The target is a bacterial AsnC family transcriptional regulator.

Target sequence: MATAMVLVTADPGKDRKVAQELKKIKGIEGVCLVSGLYDVVATVRGGSAEDILGTVYDKIRALPGVRGSHTMFCLEV

Starting nanobody (VHH) binder, numbered sequentially like the target: QVQLQESGGGLVQAGGSLRLSCAASGSTFSDDTKGWYRQAPGKQREFVAISIDGLTYVAGSVKGRFTISRDNAKNTVYLQMNSLEPEDTAVYYCNVDLFLDSYWGQGTQVTVSA

Predicted starting complex, target first:
Amino acid sequence: MATAMVLVTADPGKDRKVAQELKKIKGIEGVCLVSGLYDVVATVRGGSAEDILGTVYDKIRALPGVRGSHTMFCLEV
Amino acid sequence: QVQLQESGGGLVQAGGSLRLSCAASGSTFSDDTKGWYRQAPGKQREFVAISIDGLTYVAGSVKGRFTISRDNAKNTVYLQMNSLEPEDTAVYYCNVDLFLDSYWGQGTQVTVSA
Repeated sequence: MATAMVLVTADPGKDRKVAQELKKIKGIEGVCLVSGLYDVVATVRGGSAEDILGTVYDKIRALPGVRGSHTMFCLEV
Repeated sequence: QVQLQESGGGLVQAGGSLRLSCAASGSTFSDDTKGWYRQAPGKQREFVAISIDGLTYVAGSVKGRFTISRDNAKNTVYLQMNSLEPEDTAVYYCNVDLFLDSYWGQGTQVTVSA
């Protein structure tokens, strides 16, 4: 089981809609609107790092209003 | 700033192979995200492949036929395209994502004839 924090930037005025759509994607467990350089943070889980990249590139970045994303893979301590 | 130069496109018969290259210059990092996208006439640009931190992911439509690799010493990302089909005909774009910025090349035409 792999985990990543995915930071998302959205088109102006789209951050809440993007966050709502992210919650519908399988493997996403937590979604927060955030302040700062990014607009939304999601916790993404999958069977492997490749599964997480599939969620990011096939699902998250395909949502209307997503401008970009940055994936940070987690090491459990 | 990052500048991207694609090369390796061209005309090839179905079943053939091509290798695309994208040389990046400027402020890039070994752990940046480099990838390939494509846009066929009249269609939206679509994801093809990504390379991040030694991991790769390839779109399902080209899995098993296309391979992405990178050479950090040359600051270059490659797309090896095998078993090409006419449906692969498109302009192929190189992409580098650095933090909040997304950089794109000018694109290279790939045409696959029946």

All structures and outcomes here are model predictions, and none has been tested experimentally.

## Candidate 1: F99Y

Q: What consequence does the binder mutation F99Y have for binding to the target?

A: Predicted binding is essentially unchanged. In CDR3, either ring only grazes target Y38, so the added hydroxyl seems to have little to do. The starting sequence remains the working design.

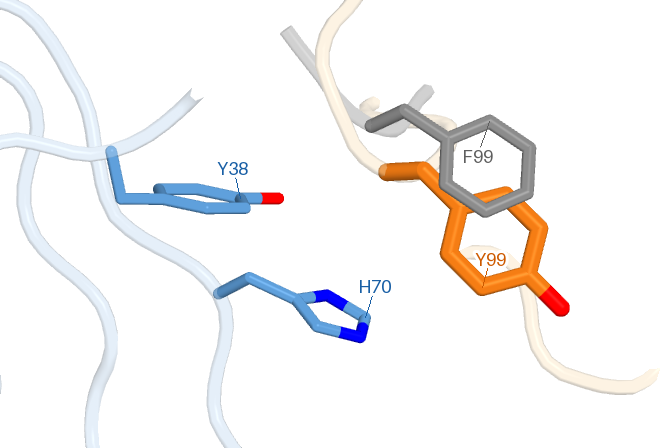
F99Y near target Y38 and H70, with the old side chain gray, the new one orange and target residues blue. Only one of the repeated predictions is pictured each time, with dashes for its possible hydrogen bonds; the text follows the consensus of the predictions, so the two can differ.

## Candidate 2: D97E

Q: How can the effect of D97E be summarised?

A: Enhanced binding is predicted. This CDR3 residue forms a salt bridge with target R61 both before and after. Glutamate is one methylene longer and may reach the arginine more comfortably. D97E enters the working design.

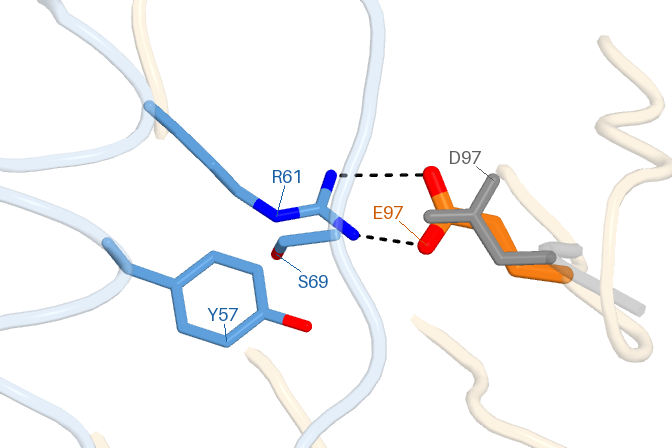
D97E with target Y57, R61 and S69.

## Candidate 3: L100D

Q: Can L100D be regarded as beneficial for engaging the target?

A: No, it is predicted to be detrimental. The CDR3 leucine packs against target L37 and Y38, which aspartate hardly reaches. A short, charged side chain probably suits this hydrophobic loop patch poorly. L100 stays.

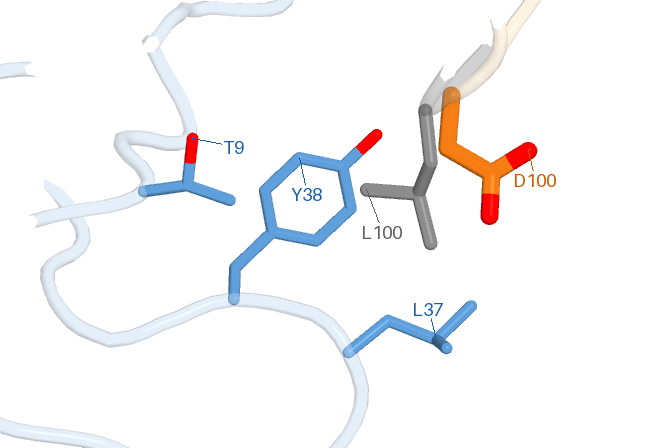
L100D with target T9, L37 and Y38.

## Candidate 4: L55Y

Q: What does L55Y do to binding?

A: Modelled binding becomes stronger. In CDR2, leucine lies against target A49, L53 and F73; tyrosine keeps A49 and F73 but gives up L53. An aromatic ring may pair better with F73, though the contacts alone do not explain the gain. L55Y joins D97E in the working design.

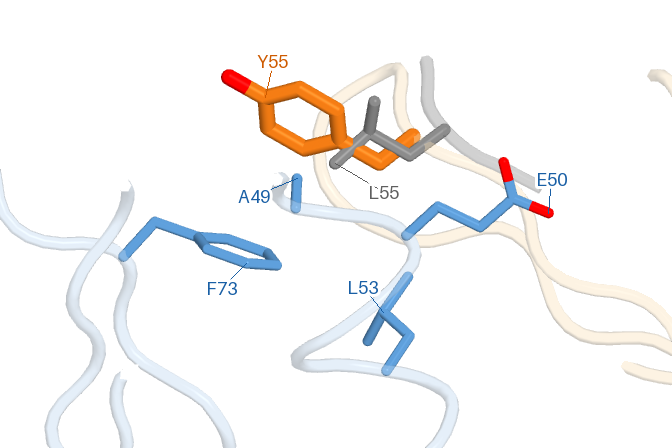
L55Y with target A49, E50, L53 and F73.

## Candidate 5: Y57K

Q: In short, how does Y57K fare?

A: Predicted binding is greatly reduced. Binder Y57, in CDR2, rests on target helix residues E50, L53, G54 and D58 and hydrogen-bonds to D58. With lysine, no reliable complex emerges. Despite the nearby acids, a flexible positive chain appears unable to replace the ring and its hydroxyl. The tyrosine stays.

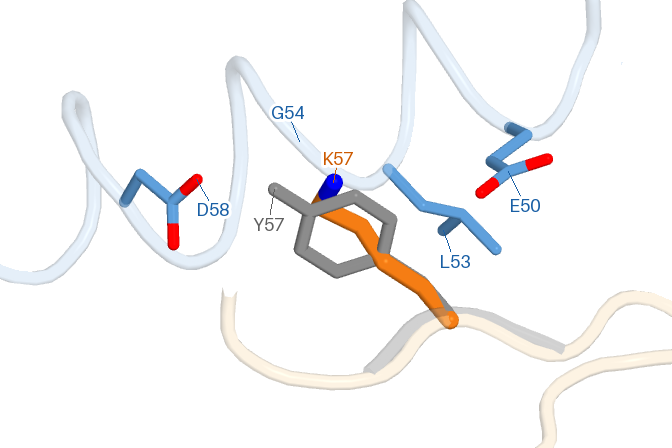
Y57K laid onto the earlier design's pose, with target E50, L53, G54 and D58.

## Candidate 6: D53L

Q: Does D53L benefit target engagement?

A: No, it is predicted to be highly detrimental. Binder D53, in CDR2, only brushes target T71 and F73, and leucine brushes F73 alone. Such faint contacts do not explain the loss; the aspartate may help shape the loop or keep it solvated. It is retained.

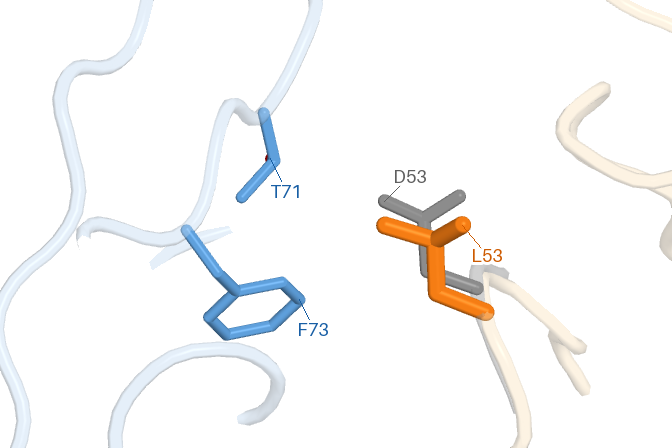
D53L with target T71 and F73.

## Candidate 7: I50W

Q: What consequence does I50W have?

A: Computed binding becomes much weaker. Binder I50, in CDR2, sits against target Y57, while the tryptophan variant has no trustworthy placement on the target. The bulky indole probably cannot fit where isoleucine does. I50 stays.

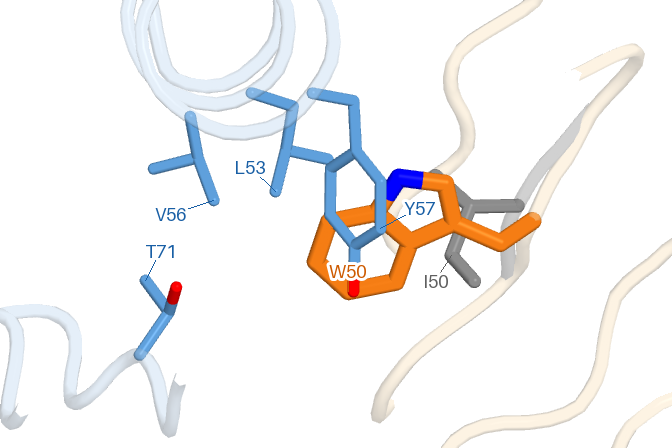
I50W laid onto the earlier design's pose, with target L53, V56, Y57 and T71.

## Candidate 8: Y57F

Q: How is the effect of Y57F best summarised?

A: Sharply reduced binding is predicted. Phenylalanine keeps the packing against target E50, L53, G54 and D58 and adds target Y57, but it cannot hydrogen-bond to D58. Since only the hydroxyl is removed, that bond looks central to the tyrosine's value. The mutation is dropped.

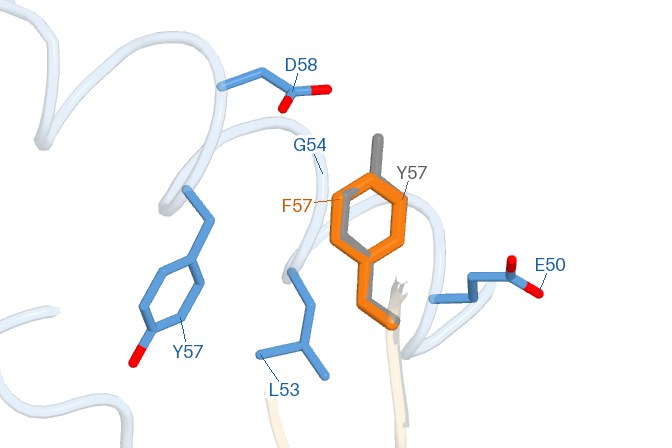
Y57F with target E50, L53, G54, Y57 and D58.

## Candidate 9: E97T

Q: Can E97T be considered beneficial?

A: No, the prediction is that it is detrimental. Short, neutral threonine loses the salt bridge to target R61 and makes no lasting contact of its own. Binder Y57 also slips off target E50. The missing charge pair is the likely cause, and E97 stays.

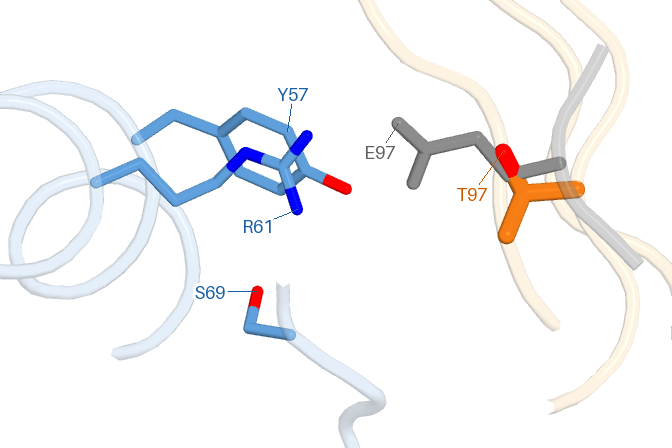
E97T with target Y57, R61 and S69.

## Candidate 10: I50F

Q: What happens to binding with I50F?

A: It is predicted to become much weaker. Isoleucine's packing against target Y57 gives way to a complex that cannot be modelled with confidence. Together with the tryptophan result, this suggests there is too little room for an aromatic ring. I50 is kept.

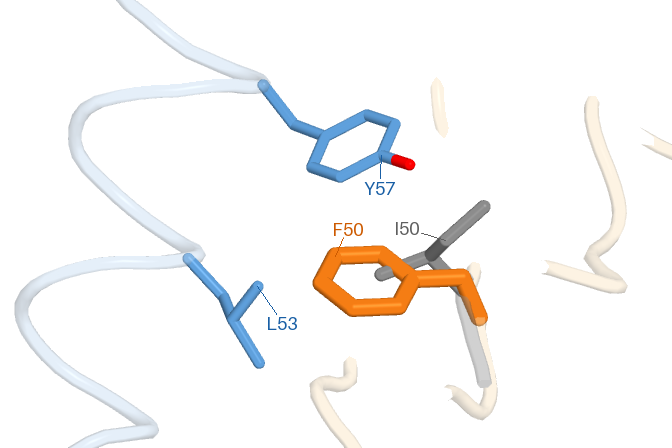
I50F with target L53 and Y57.

## Candidate 11: Y57D

Q: What is the overall effect of Y57D?

A: Modelled binding is greatly reduced, and no dependable bound arrangement is found. Aspartate removes the ring that covers the target helix and the hydroxyl that bonds to target D58. It would also put negative charge near target E50 and D58, probably repelling them. The working design is unchanged.

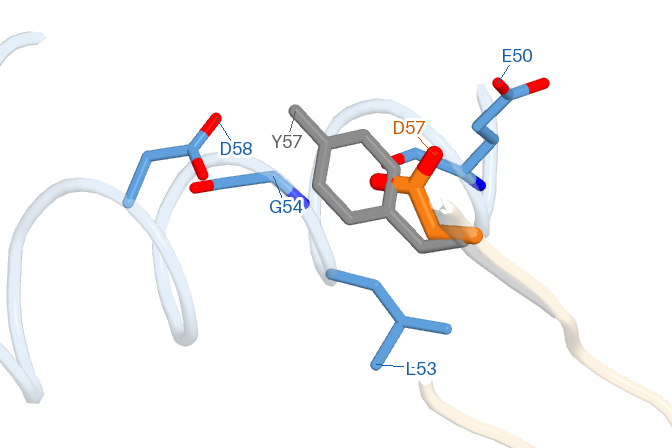
Y57D laid onto the earlier design's pose, with target E50, L53, G54 and D58.

## Candidate 12: D53W

Q: Is D53W helpful for engaging the target?

A: No, it is predicted to be detrimental. Where aspartate skims target T71 and F73, tryptophan packs against F73 and L75, and the backbone of binder F99 gains a hydrogen bond to target Y38. These additions do not explain the decline; as with leucine, losing the acid may be the cost. D53 stays.

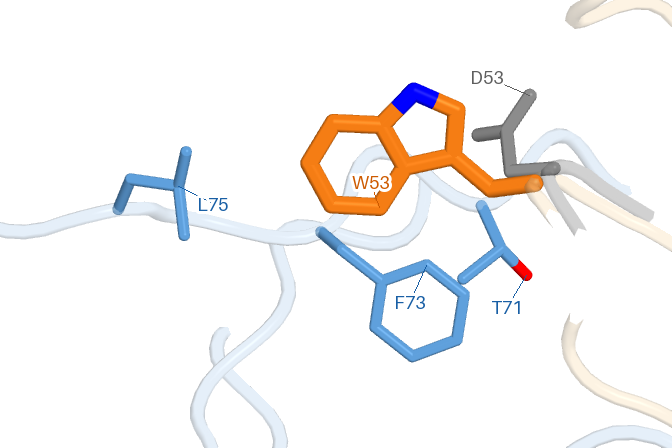
D53W with target T71, F73 and L75.

## Candidate 13: Y57I

Q: What consequence does Y57I have for binding?

A: Predicted binding becomes much weaker. Isoleucine holds on to target E50 and L53 but loses G54 and D58, including the hydrogen bond. Binder F47 now meets target D58, and binder Y55 meets target E50 and L53, apparently without making up the loss. The tyrosine is kept.

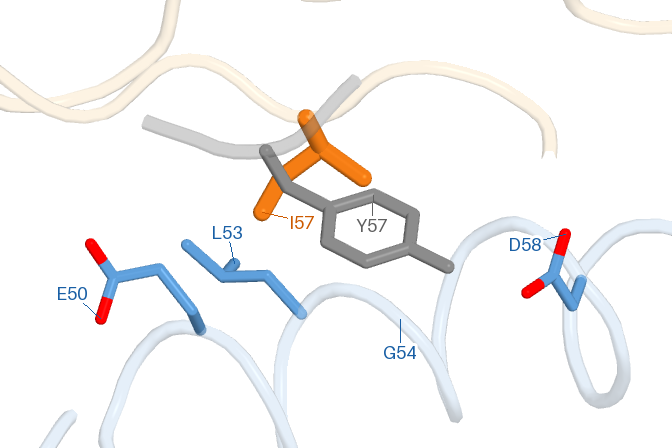
Y57I with target E50, L53, G54 and D58.

## Candidate 14: I52F

Q: How would one sum up I52F?

A: Computed binding is enhanced. This CDR2 position shifts its packing from target L53 to the strand residues T71 and F73. Binder I50 picks up target L53, while binder Y57 loses target E50. The ring plausibly extends the interface over the strand without leaving L53 uncovered. I52F joins the working design.

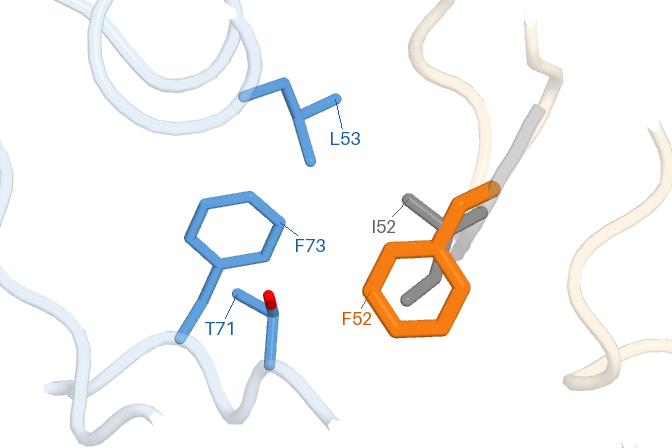
I52F with target L53, T71 and F73.

## Candidate 15: L100P

Q: Can L100P be regarded as beneficial?

A: No, it is predicted to be strongly detrimental. Proline gives up leucine's packing against target L37 and Y38 and finds no stable contact, although binder F99 now leans on Y38. Lost hydrophobic reach, perhaps with a distorted CDR3 backbone, could account for this. L100 stays.

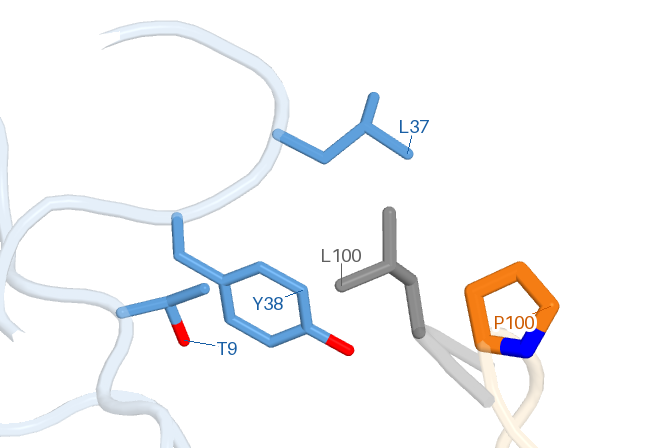
L100P with target T9, L37 and Y38.

## Candidate 16: S102E

Q: What effect does S102E have on binding?

A: Binding is expected to become much weaker. The CDR3 serine has no persistent target contact, whereas glutamate forms a salt bridge with target R61. Binder E97 gains packing and a hydrogen bond with target Y57, and binder I50 loses target L53. The contacts do not readily explain so large a drop, though two acids sharing one arginine may repel each other. S102 stays.

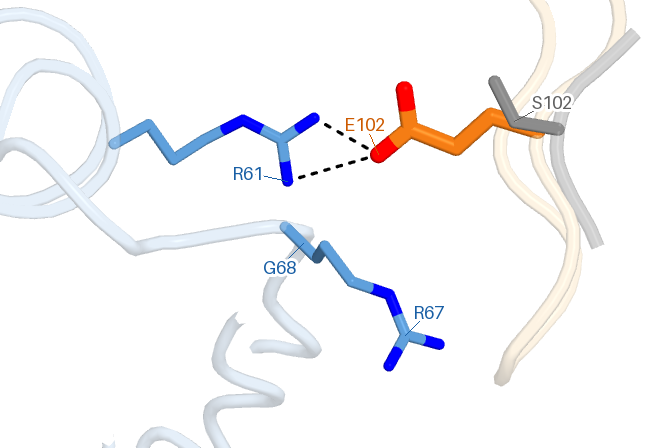
S102E with target R61, R67 and G68.

## Candidate 17: T33I

Q: In brief, what comes of T33I?

A: Greatly reduced binding is predicted. Binder T33, in CDR1, makes only glancing contact with target Y57, yet isoleucine leaves the complex without a reliable model. That light contact explains little; the position may need a small or polar side chain. T33 is retained.

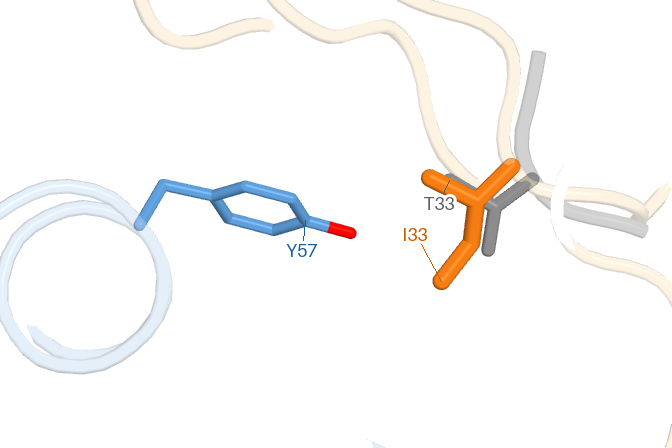
T33I with target Y57.

## Candidate 18: F52H

Q: Is F52H beneficial for target engagement?

A: No, it is predicted to be inconsequential. Histidine keeps the contact with target T71, trades F73 for L53 and hydrogen-bonds to the T71 backbone, while binder I50 loses target L53. The gains and losses seem to balance. The working design keeps F52.

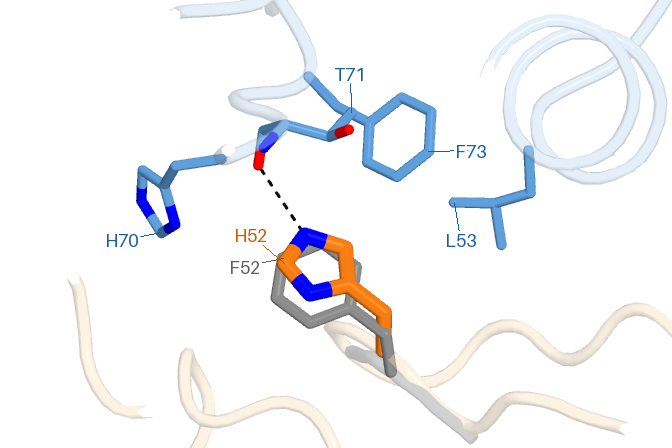
F52H with target L53, H70, T71 and F73.

## Candidate 19: D53E

Q: What consequence does D53E have?

A: Essentially none; predicted binding is about the same. Both acids only graze target F73. Set beside leucine and tryptophan, this suggests that charge or polarity matters more here than length. D53 stays.

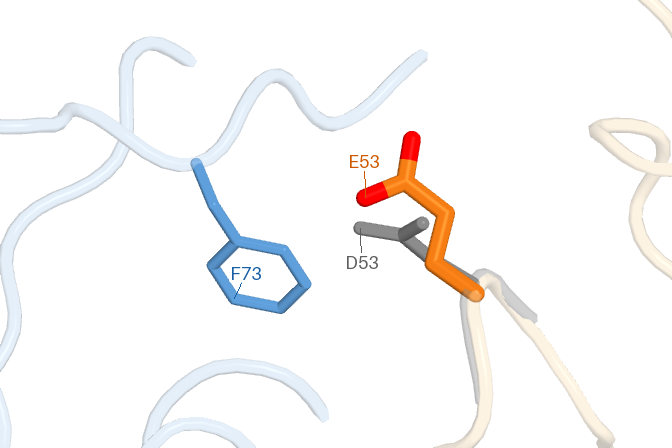
D53E with target F73.

## The final design

The best design carries I52F/L55Y/D97E. It is predicted to bind far better than the starting nanobody, with a confidently modelled interface.

Final sequence: QVQLQESGGGLVQAGGSLRLSCAASGSTFSDDTKGWYRQAPGKQREFVAISFDGYTYVAGSVKGRFTISRDNAKNTVYLQMNSLEPEDTAVYYCNVELFLDSYWGQGTQVTVSA

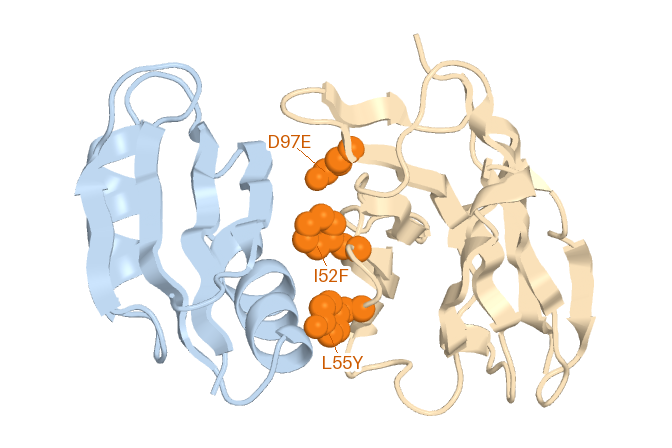
The whole final complex, with the target pale blue, the binder pale orange and side chains that differ from the start as orange spheres.

## What the predictions favor

On the target helix, the predictions favor tyrosine at binder position 57, covering target L53 and G54 and hydrogen-bonding to D58. Even phenylalanine is a poor substitute. Binder I50 and framework residue F47 pack against target Y57, and position 50 does best with its compact aliphatic side chain.

Rings are favored nearby: phenylalanine or histidine at binder 52, against target T71, and tyrosine at binder 55, against target A49, E50 and F73. In CDR3, binder 97 needs an acid for target R61, preferably glutamate, and binder 100 suits leucine against target L37 and Y38.

The predictions argue against replacing binder Y57 and, elsewhere on the binder, against aromatics at 50, large hydrophobic residues in place of the acid at 53, isoleucine at 33, aspartate or proline at 100, and glutamate at 102. As D53W and S102E show, new contacts alone do not guarantee better predicted binding.